Recognition of very short patch repair endonuclease by an antibody Fv

Very short patch repair endonuclease is a bacterial enzyme that nicks DNA at T:G mismatches. The site considered here is a largely helical face, bordered by a tryptophan-bearing loop and a strand near the C-terminus. All structures and outcomes are computed: a model's assessment of the interface, rather than an experiment, decides each comparison.

Target: MPDIVNKSKRKEMMAGIRSKNTRPELLIRQQLFARGFRYRLHRKDLPGKPDIILKRYNAVIFINGCFWHCHNCHLFKWPQTRQEFWEKKIMSNTLRDGKNYALLKENGWRVLVIWECSLKGKFKQDLSHLMSKIEQWIFSDSEYDNIQGIY

Starting antibody: VH: EVQLVESGPALVKPTQTLTLTCSFSGFSLSTSLVVVSWIRQPPGKALEWLALIAKDDDLDYITYSSSLKTRLTISKDTSKSQVVLTMTNMDPVDTATYYCARLSFLGRGRPIPLGLWGRGTLVTVSS VL: QPVLTQPPSASGTPGQRVTISCSGSSSIIGNDGISWYQQVPGTAPKLLIYGNNRRPSGVPDRFSGSKSATSASLAISGLQSEDEADYYCAAVDKILSGPTVFGGGTKLTVL

Computed backbone of the complex, before any changes:
């Protein structure tokens, strides 16, 4: 599989995975636990394999990389080579996201998407503020929402 | 140049099945992921999306308008560079110009627009 | 089904600026991009704006787009007689099974 991020960006991602406080998924889970939420991880039987499952609220949370999921933001850049390959891969991911969210809705799940750009980079949100938005959504009756960076 | 051309009958009787073909030139359905939607427009009225197909070795994605899904079938014939739409039980209210259109990246993120449209084909449903 | 609502008509005189609105729920309009299509009578629709405010090659810069949480707008500056057409906004519905939702269209008359 070709490396679609530059080497510097990849090092940041790998360092985050190895640090207890740098990985986006782990950070969000830790904050939710501290706020009193109890959740399940990675139910393989759910469409799209949501990152966080809050069964008590009929809610799932996806933490999406902005490149892999074709987010219209500063973190999405087309690779300089192999354009046809990347267009096909990104198009497939985009259509698959839509299918998975529709299936989740049909089964009674509420869906929140947290974009990578809200968690890191130039336009990231303050963590306390971001967690307040997530909590407000969990307690709402909204079927779908997404949270991105502040542009 | 990439082109889309719709073909099918100009006249269909009520209850009959409509079959429409979208033919492509300037690219290959066997080597590229081509995402095609069908859209219709009754005379003097708004555009209505009908169906979408994105199908290749790694992807099998088809979706239909929720109100019409029991009447629609969309398929892809890569050997003929064609996408086919079938609509059963035609009624005079289905009289419309039918378009096929391709979803295209234009070097940007979501959403992915309908960047290329065929010229349309008028289908009249009448006794 | 969620819908995109457009005024059925708009008008302006040559040289003026006209704005066409498109409203809907935040789940349809959200942070994803809105597209606009122009349809001259008797012809197929043509992509005019994508990603809220981007123009494909060949579309004059007097066409512009913008978006808020529940609304999108198409603006046409320096209105010309050939701009007389129907204009449709469109979005992708990520929750429902249809990938494209069209607005009802706005007939623009150039007086």
């Amino acid at each position: 599989m070709p490396d679609i991020v530059n080497k510097s960006k990849r090092k940041e991602m790998m360092a985050g995975i190895r640090s207890k406080n740098t990985r986006p998924e782990l950070l969000i889970r830790q904050q939710l636990f501290a706020r009193g939420f109890r959740y399940r991880l990675h139910r393989k039987d759910l469409p799209g394999k949501p990152d966080i499952i809050l069964k008590r609220y009929n809610a799932v949370i996806f933490i999406n990389g902005c490149f892999w999921h074709c987010h219209n933001c500063h973190l999405f850049k087309w690779p300089q080579t192999r354009q046809e390959f990347w267009e096909k891969k990104i198009m497939s991911n985009t259509l698959r996201d839509g299918k998975n969210y529709a299936l989740l809705k049909e089964n009674g799940w509420r869906v929140l998407v947290i974009w990578e750009c809200s968690l890191k980079g130039k336009f990231k949100q303050d963590l306390s503020h971001l967690m307040s938005k997530i909590e407000q959504w969990i307690f709402s009756d909204s079927e779908y929402d997404n949270i991105q960076g502040i542009y | 140049e990439v082109q889309l051309v719709e073909s099918g009958p100009a006249l269909v009787k009520p209850t009959q099945t409509l079959t429409l073909t979208c033919s492509f030139s300037g690219f290959s359905l066997s080597t590229s992921l081509v995402v095609v939607s069908w859209i219709r427009q009754p005379p003097g009225k708004a555009l209505e999306w009908l169906a979408l197909i994105a199908k290749d070795d790694d992807l099998d994605y088809i979706t239909y308008s929720s109100s019409l899904k029991t009447r629609l079938t969309i398929s892809k014939d890569t050997s003929k560079s064609q996408v086919v739409l079938t609509m059963t039980n035609m009624d005079p209210v289905d009289t419309a110009t039918y378009y096929c259109a391709r979803l295209s990246f234009l070097g940007r993120g979501r959403p992915i627009p309908l960047g290329l449209w065929g010229r349309g084909t008028l289908v009249t449903v009448s006794s | 089904q969620p819908v995109l609502t457009q005024p059925p008509s708009a008008s302006g005189t040559p040289g003026q600026r006209v704005t066409i609105s498109c409203s809907g729920s935040s789940s349809i309009i959200g942070n994803d991009g809105i597209s606009w299509y122009q349809q001259v009578p008797g012809t197929a629709p043509k992509l005019l704006i994508y990603g809220n405010n981007r123009r494909p090659s060949g579309v004059p810069d007097r066409f512009s787009g913008s978006k808020s949480a529940t609304s999108a707008s198409l603006a046409i500056s320096g209105l010309q007689s050939e701009d007389e057409a129907d204009y449709y906004c469109a979005a992708v519905d990520k929750i429902l099974s249809g990938p494209t939702v069209f607005g009802g269209g706005t007939k623009l008359t150039v007086l």

Numbering is sequential along each chain and follows no antibody convention. Antibody residues are labelled heavy-chain or light-chain, and unlabelled residues belong to the target. Initially, the heavy chain covers Met91 and its surroundings, while the light chain reaches Lys105, Tyr144 and Asn146. Each mutant is made from, and compared with, the baseline, meaning the best design so far.

1. Heavy-chain V35W and G107L enlarge a CDR-H1 valine lying against Met91 and a CDR-H3 glycine whose backbone hydrogen-bonds to Trp78. The antibody with both is predicted to underperform the baseline, and neither is kept. The model cannot place it reliably on the target. Crowding is plausible, but either substitution could be responsible.

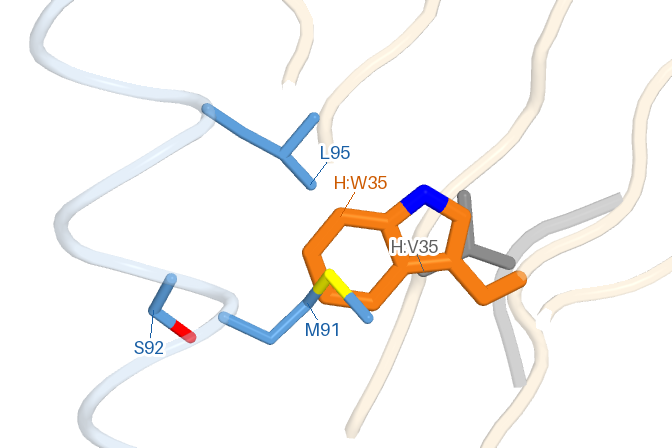
Heavy-chain V35W, laid onto the earlier pose, with the old side chain gray, the new one orange, and target Met91, Ser92 and Leu95 blue. Dashes in these pictures mark polar contacts in a single prediction; the text goes by what most predictions agree on, which may be fewer bonds.

2. Heavy-chain F105I replaces a CDR-H3 ring that contacts Cys70, Trp78, Glu87, Ile90 and Met91, while light-chain L96P replaces a CDR-L3 leucine grazing Ala102. The model reports essentially unaltered binding, so the baseline stands. The isoleucine retains Trp78, Glu87 and Met91, the proline meets Tyr101, and heavy-chain Arg108 reaches Phe76. These gains may offset the loss of the ring.

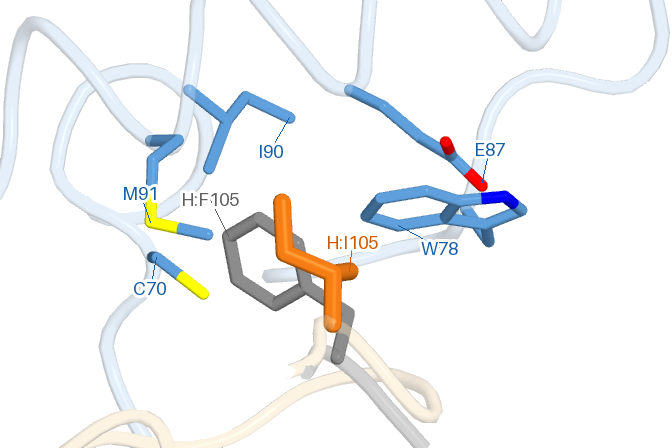
Heavy-chain F105I among target Cys70, Trp78, Glu87, Ile90 and Met91.

3. Light-chain G51L alters a CDR-L2 glycine just within reach of Asn72, and light-chain I95V shortens a CDR-L3 side chain resting on Lys105 and Tyr144. This mutant is expected to engage the target about as strongly as the baseline and is set aside. The leucine settles against Asn72 and the valine adds Tyr101, a reminder that extra contact need not bring an advantage.

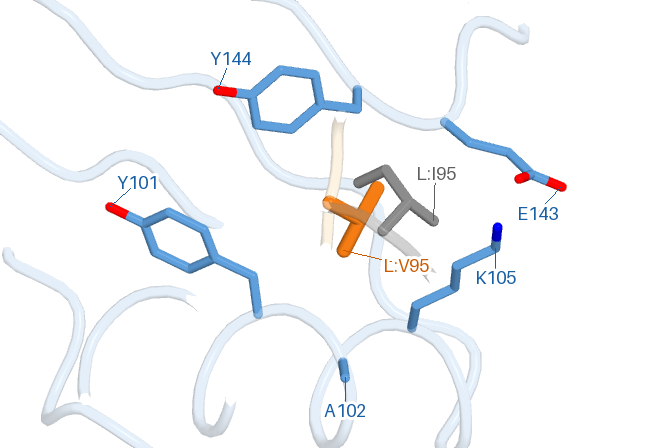
Light-chain I95V beside target Tyr101, Lys105 and Tyr144.

4. Light-chain S97F puts a ring in place of a CDR-L3 serine that has no consistent target contact. Here is an antibody that falls short of the baseline in predicted binding, and it is dropped. The phenylalanine finds Leu95 and Gly98, but the antibody shifts, parting heavy-chain Leu33 from Lys88 and Met91, and heavy-chain Leu59 from Ser92. In this setting, accommodating the ring seems to cost more than it returns.

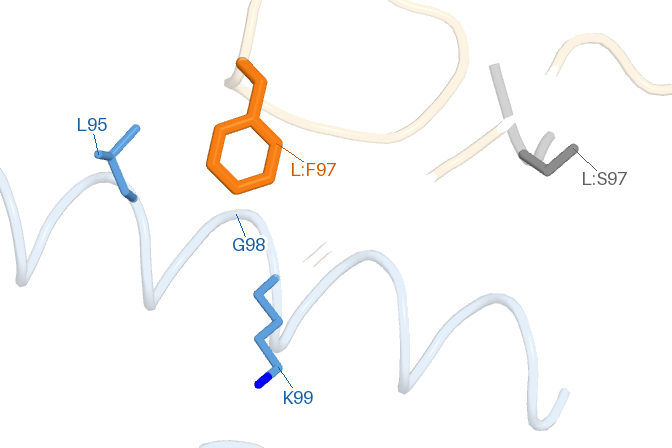
Light-chain S97F near target Leu95, Gly98 and Lys99, with the old antibody laid onto the new pose.

5. Light-chain I95W enlarges the isoleucine that lies against Lys105 and Tyr144. The antibody with I95W roughly matches the baseline in the model and is not adopted. The indole keeps those partners and extends to Tyr101, Val111 and Glu143. Heavy-chain Arg108 gains Cys73 and Phe76, while light-chain Asn31 loses Gln148. The contacts do not explain why this broader footprint brings no clear benefit.

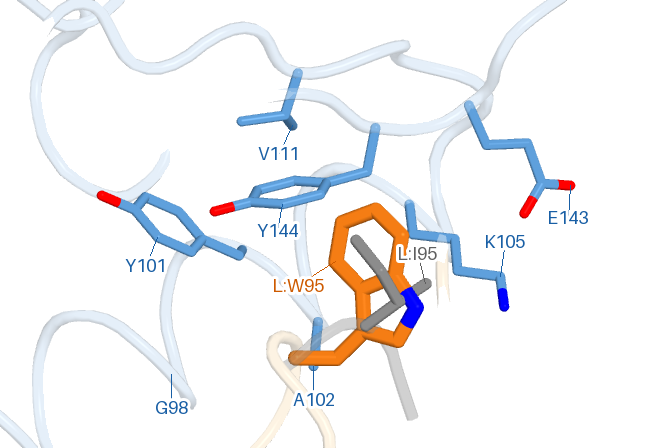
Light-chain I95W with target Tyr101, Lys105, Val111, Glu143 and Tyr144.

6. Heavy-chain F105Y adds a hydroxyl to the ring lodged among Cys70, Trp78, Glu87, Ile90 and Met91. The model reports impaired binding, so phenylalanine stays. Tyrosine loses Cys70 and Ile90, although the backbone of light-chain Gly51 gains a hydrogen bond to Asn72. Isoleucine gives up the same contacts in mutant 2 without a net penalty, so the difficulty may be a polar hydroxyl in largely nonpolar surroundings.

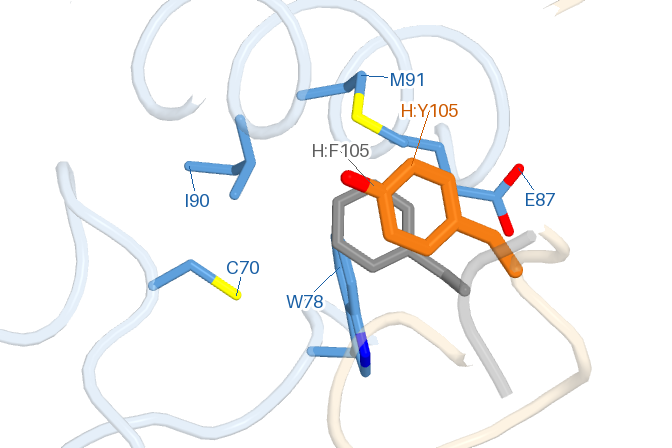
Heavy-chain F105Y among target Cys70, Trp78, Glu87, Ile90 and Met91.

7. Heavy-chain D60E lengthens a CDR-H2 acid that brushes Lys99, and light-chain L96Q exchanges the leucine grazing Ala102 for an amide. This mutant is predicted to engage the target more strongly and becomes the baseline. The glutamate still only brushes Lys99, and the glutamine skims Gly98, Lys99 and Ala102. Such faint contacts do not account for the gain, and neither substitution can be credited alone.

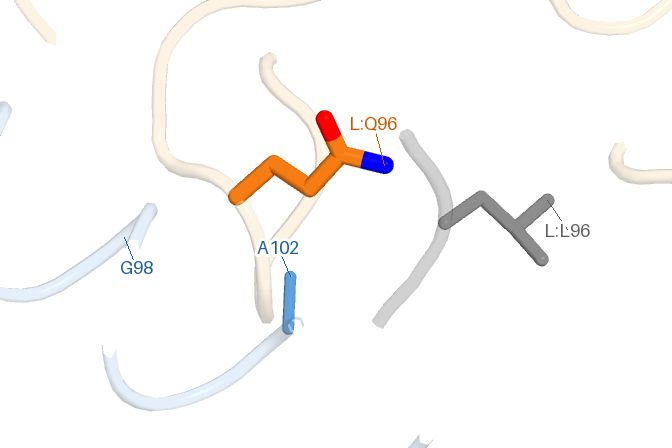
Light-chain L96Q near target Gly98 and Ala102, with the old antibody laid onto the new pose.

8. Light-chain Q96F replaces that glutamine, in glancing contact with Gly98, Lys99 and Ala102, with an aromatic residue. The result is an antibody that falls far below the baseline in computed binding and is discarded. No dependable pose emerges. A rigid ring may not fit beside the helix as the loop currently sits.

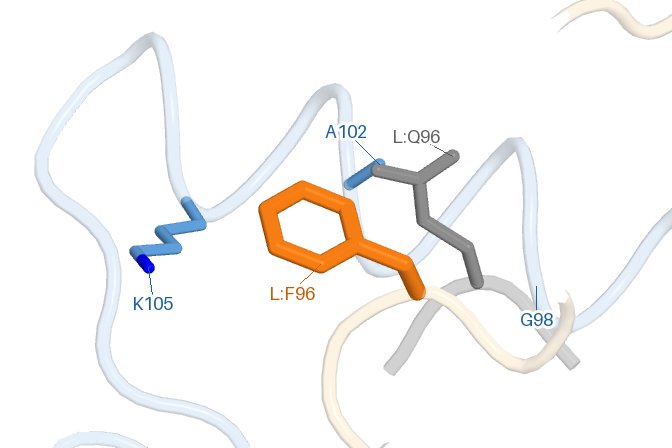
Light-chain Q96F near target Gly98, Ala102 and Lys105.

9. Heavy-chain G109N alters a CDR-H3 glycine that skirts Cys70, His71, Asn72 and Phe76. It comes with light-chain S97F, at a serine now lightly touching Thr94, Leu95 and Gly98. The antibody with both is predicted to underperform the baseline by a wide margin, and neither is retained. Its placement is too uncertain to show contacts. Lost glycine flexibility may compound the difficulty of fitting the ring, but the two effects cannot be separated.

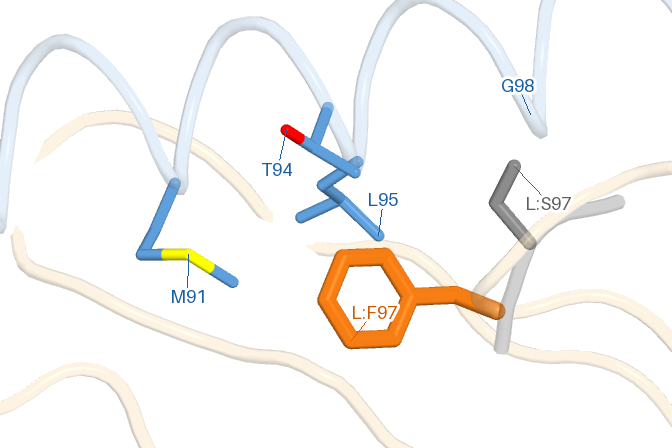
Light-chain S97F beside target Met91, Thr94, Leu95 and Gly98.

10. Heavy-chain T31R replaces a CDR-H1 threonine hydrogen-bonded to Glu84, and heavy-chain G109Y replaces the same glycine beside the Cys70 loop. The model indicates weaker binding, leaving the baseline unchanged. The arginine touches Glu84 without the hydrogen bond, the tyrosine scarcely reaches Asn72, and heavy-chain Arg110 loses its backbone bond to Cys70. Either lost bond could contribute.

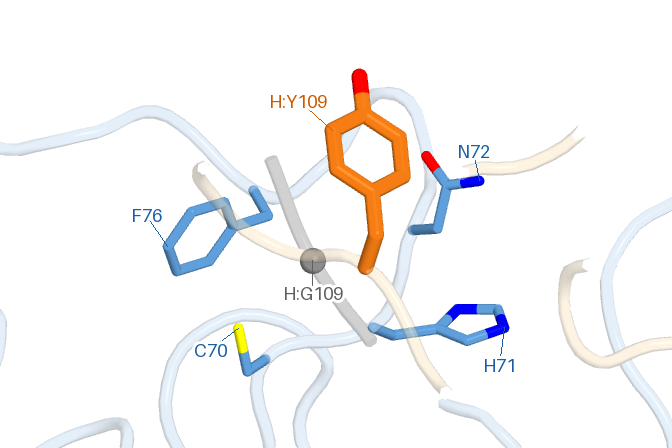
Heavy-chain G109Y beside target Cys70, His71, Asn72 and Phe76.

11. Light-chain I95W and S97F are now combined. The isoleucine currently contacts Tyr101, Ala102, Lys105 and Tyr144, and the serine grazes Thr94, Leu95 and Gly98. This mutant is expected to engage the target more strongly than the baseline, and both substitutions carry forward. The antibody shifts, setting the tryptophan against Gly98, Tyr101, Ala102 and Tyr144, and the phenylalanine against Met91, Thr94 and Leu95. Heavy-chain Asp56 trades its Lys88 salt bridge for a hydrogen bond to Ser92. Heavy-chain Leu59 gains Arg96 and heavy-chain Tyr61 gains Gly98, while heavy-chain Val35 leaves Met91 and Leu95. Neither substitution helps alone in the starting antibody, so the rings may cooperate to support the new pose, possibly aided by the substitutions from mutant 7.

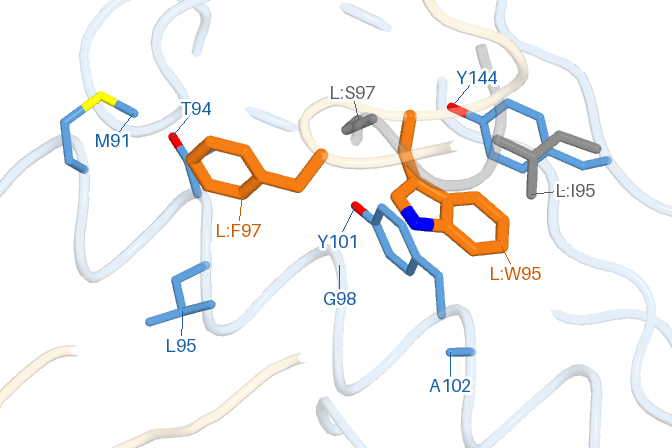
Light-chain I95W and S97F with target Met91, Thr94, Leu95, Tyr101 and Tyr144, the old antibody laid onto the new pose.

12. Light-chain Q96F is made again, at a glutamine that now hydrogen-bonds to the Cys70 backbone and to Thr94, against which it also rests. Here is an antibody that outperforms the baseline in predicted binding and replaces it. The ring lies on Met91 and Thr94, heavy-chain Tyr61 gains Ala102, and heavy-chain Arg108 forms a backbone-to-backbone hydrogen bond with Trp78. The contrast with mutant 8 probably reflects the shifted pose, which offers this position a nonpolar surface.

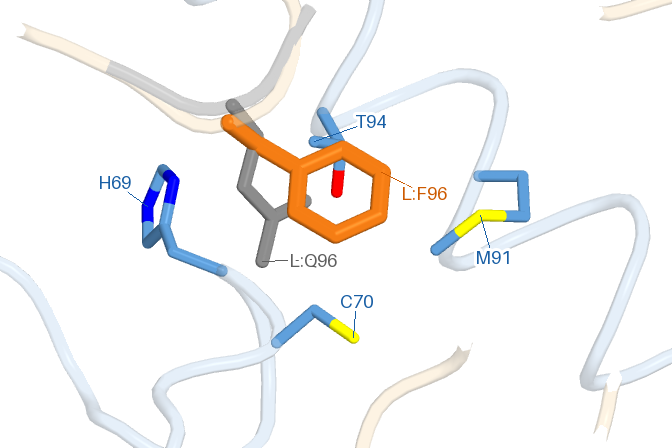
Light-chain Q96F with target His69, Cys70, Met91 and Thr94.

13. Light-chain W95Y exchanges the indole spanning Gly98, Tyr101, Ala102 and Tyr144 for a smaller, more polar ring. The antibody with W95Y greatly underperforms the baseline in the model, so tryptophan stays. The Ala102 contact disappears, as does the bond between heavy-chain Arg108 and Trp78, although heavy-chain Pro111 gains Cys70 and light-chain Lys94 forms a salt bridge with Glu143. Smaller residues serve at this position in the earlier pose, but the present one may depend on the indole's breadth.

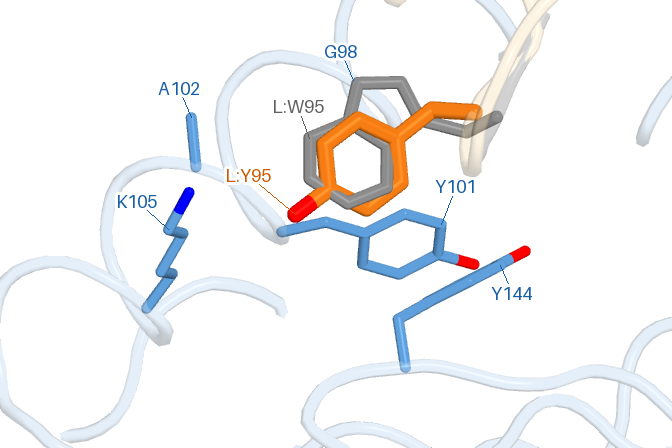
Light-chain W95Y among target Gly98, Tyr101, Ala102, Lys105 and Tyr144.

14. Heavy-chain L59D puts an acid in place of a CDR-H2 leucine lying against Leu95, Arg96 and Lys99. The model reports little change in binding, and the baseline is kept. Aspartate retains Leu95 and forms salt bridges with Arg96 and Lys99, and heavy-chain Ala54 also reaches Leu95. However, heavy-chain Tyr61 loses Ala102 and heavy-chain Arg108 loses its Trp78 bond. These losses, with the cost of stripping water from charged groups, may cancel the gains.

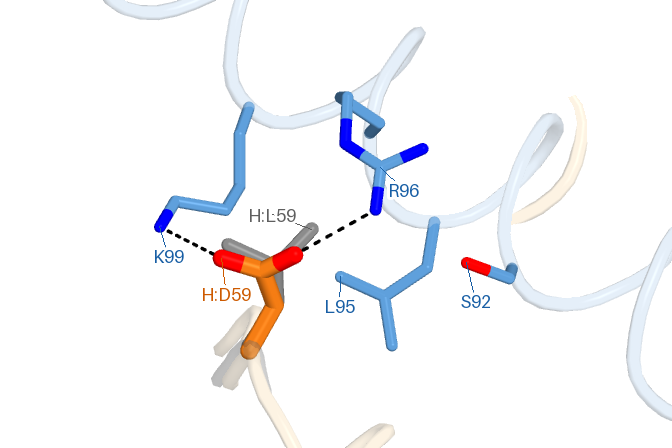
Heavy-chain L59D beside target Ser92, Leu95, Arg96 and Lys99.

The best design is mutant 12, which differs from the start by heavy-chain D60E and light-chain I95W, L96F and S97F. Its interface is confidently modelled, and its predicted binding is far better than that of the starting antibody.

Final antibody: VH: EVQLVESGPALVKPTQTLTLTCSFSGFSLSTSLVVVSWIRQPPGKALEWLALIAKDDDLEYITYSSSLKTRLTISKDTSKSQVVLTMTNMDPVDTATYYCARLSFLGRGRPIPLGLWGRGTLVTVSS VL: QPVLTQPPSASGTPGQRVTISCSGSSSIIGNDGISWYQQVPGTAPKLLIYGNNRRPSGVPDRFSGSKSATSASLAISGLQSEDEADYYCAAVDKWFFGPTVFGGGTKLTVL

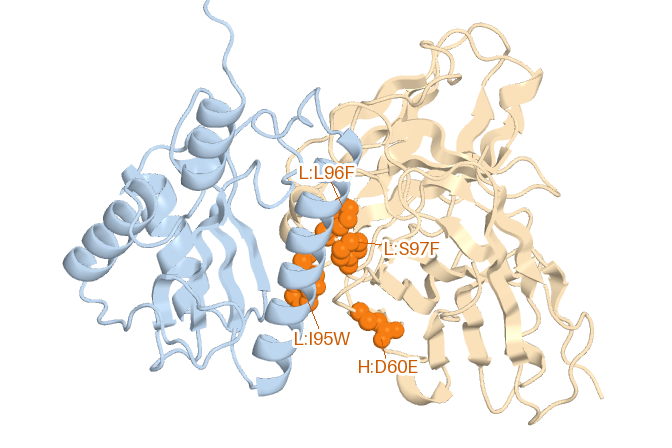
The whole final complex, with the target pale blue, the antibody pale orange, and side chains that differ from the start as orange spheres.

For this target, the predictions favor an aromatic CDR-L3 along the helix. Tryptophan at light-chain 95 covers Gly98, Tyr101, Ala102 and nearby Tyr144, while phenylalanines at light-chain 96 and 97 share Met91, Thr94 and Leu95. These preferences depend on context: the ring at light-chain 97 appears in an improved mutant only alongside the tryptophan, and the ring at light-chain 96 helps only once both are present.

The favored heavy chain keeps a nonpolar side chain at position 105 against Trp78 and Met91, tyrosine at 61 along the helix, and aspartates at 56 and 57 facing Ser92 and Lys88. Heavy-chain 59 accepts leucine or aspartate about equally. The predictions discourage tyrosine at heavy-chain 105 or in place of the light-chain tryptophan. They also caution against enlarging heavy-chain Val35 or replacing the heavy-chain glycines at 107 and 109, although that evidence comes only from paired substitutions.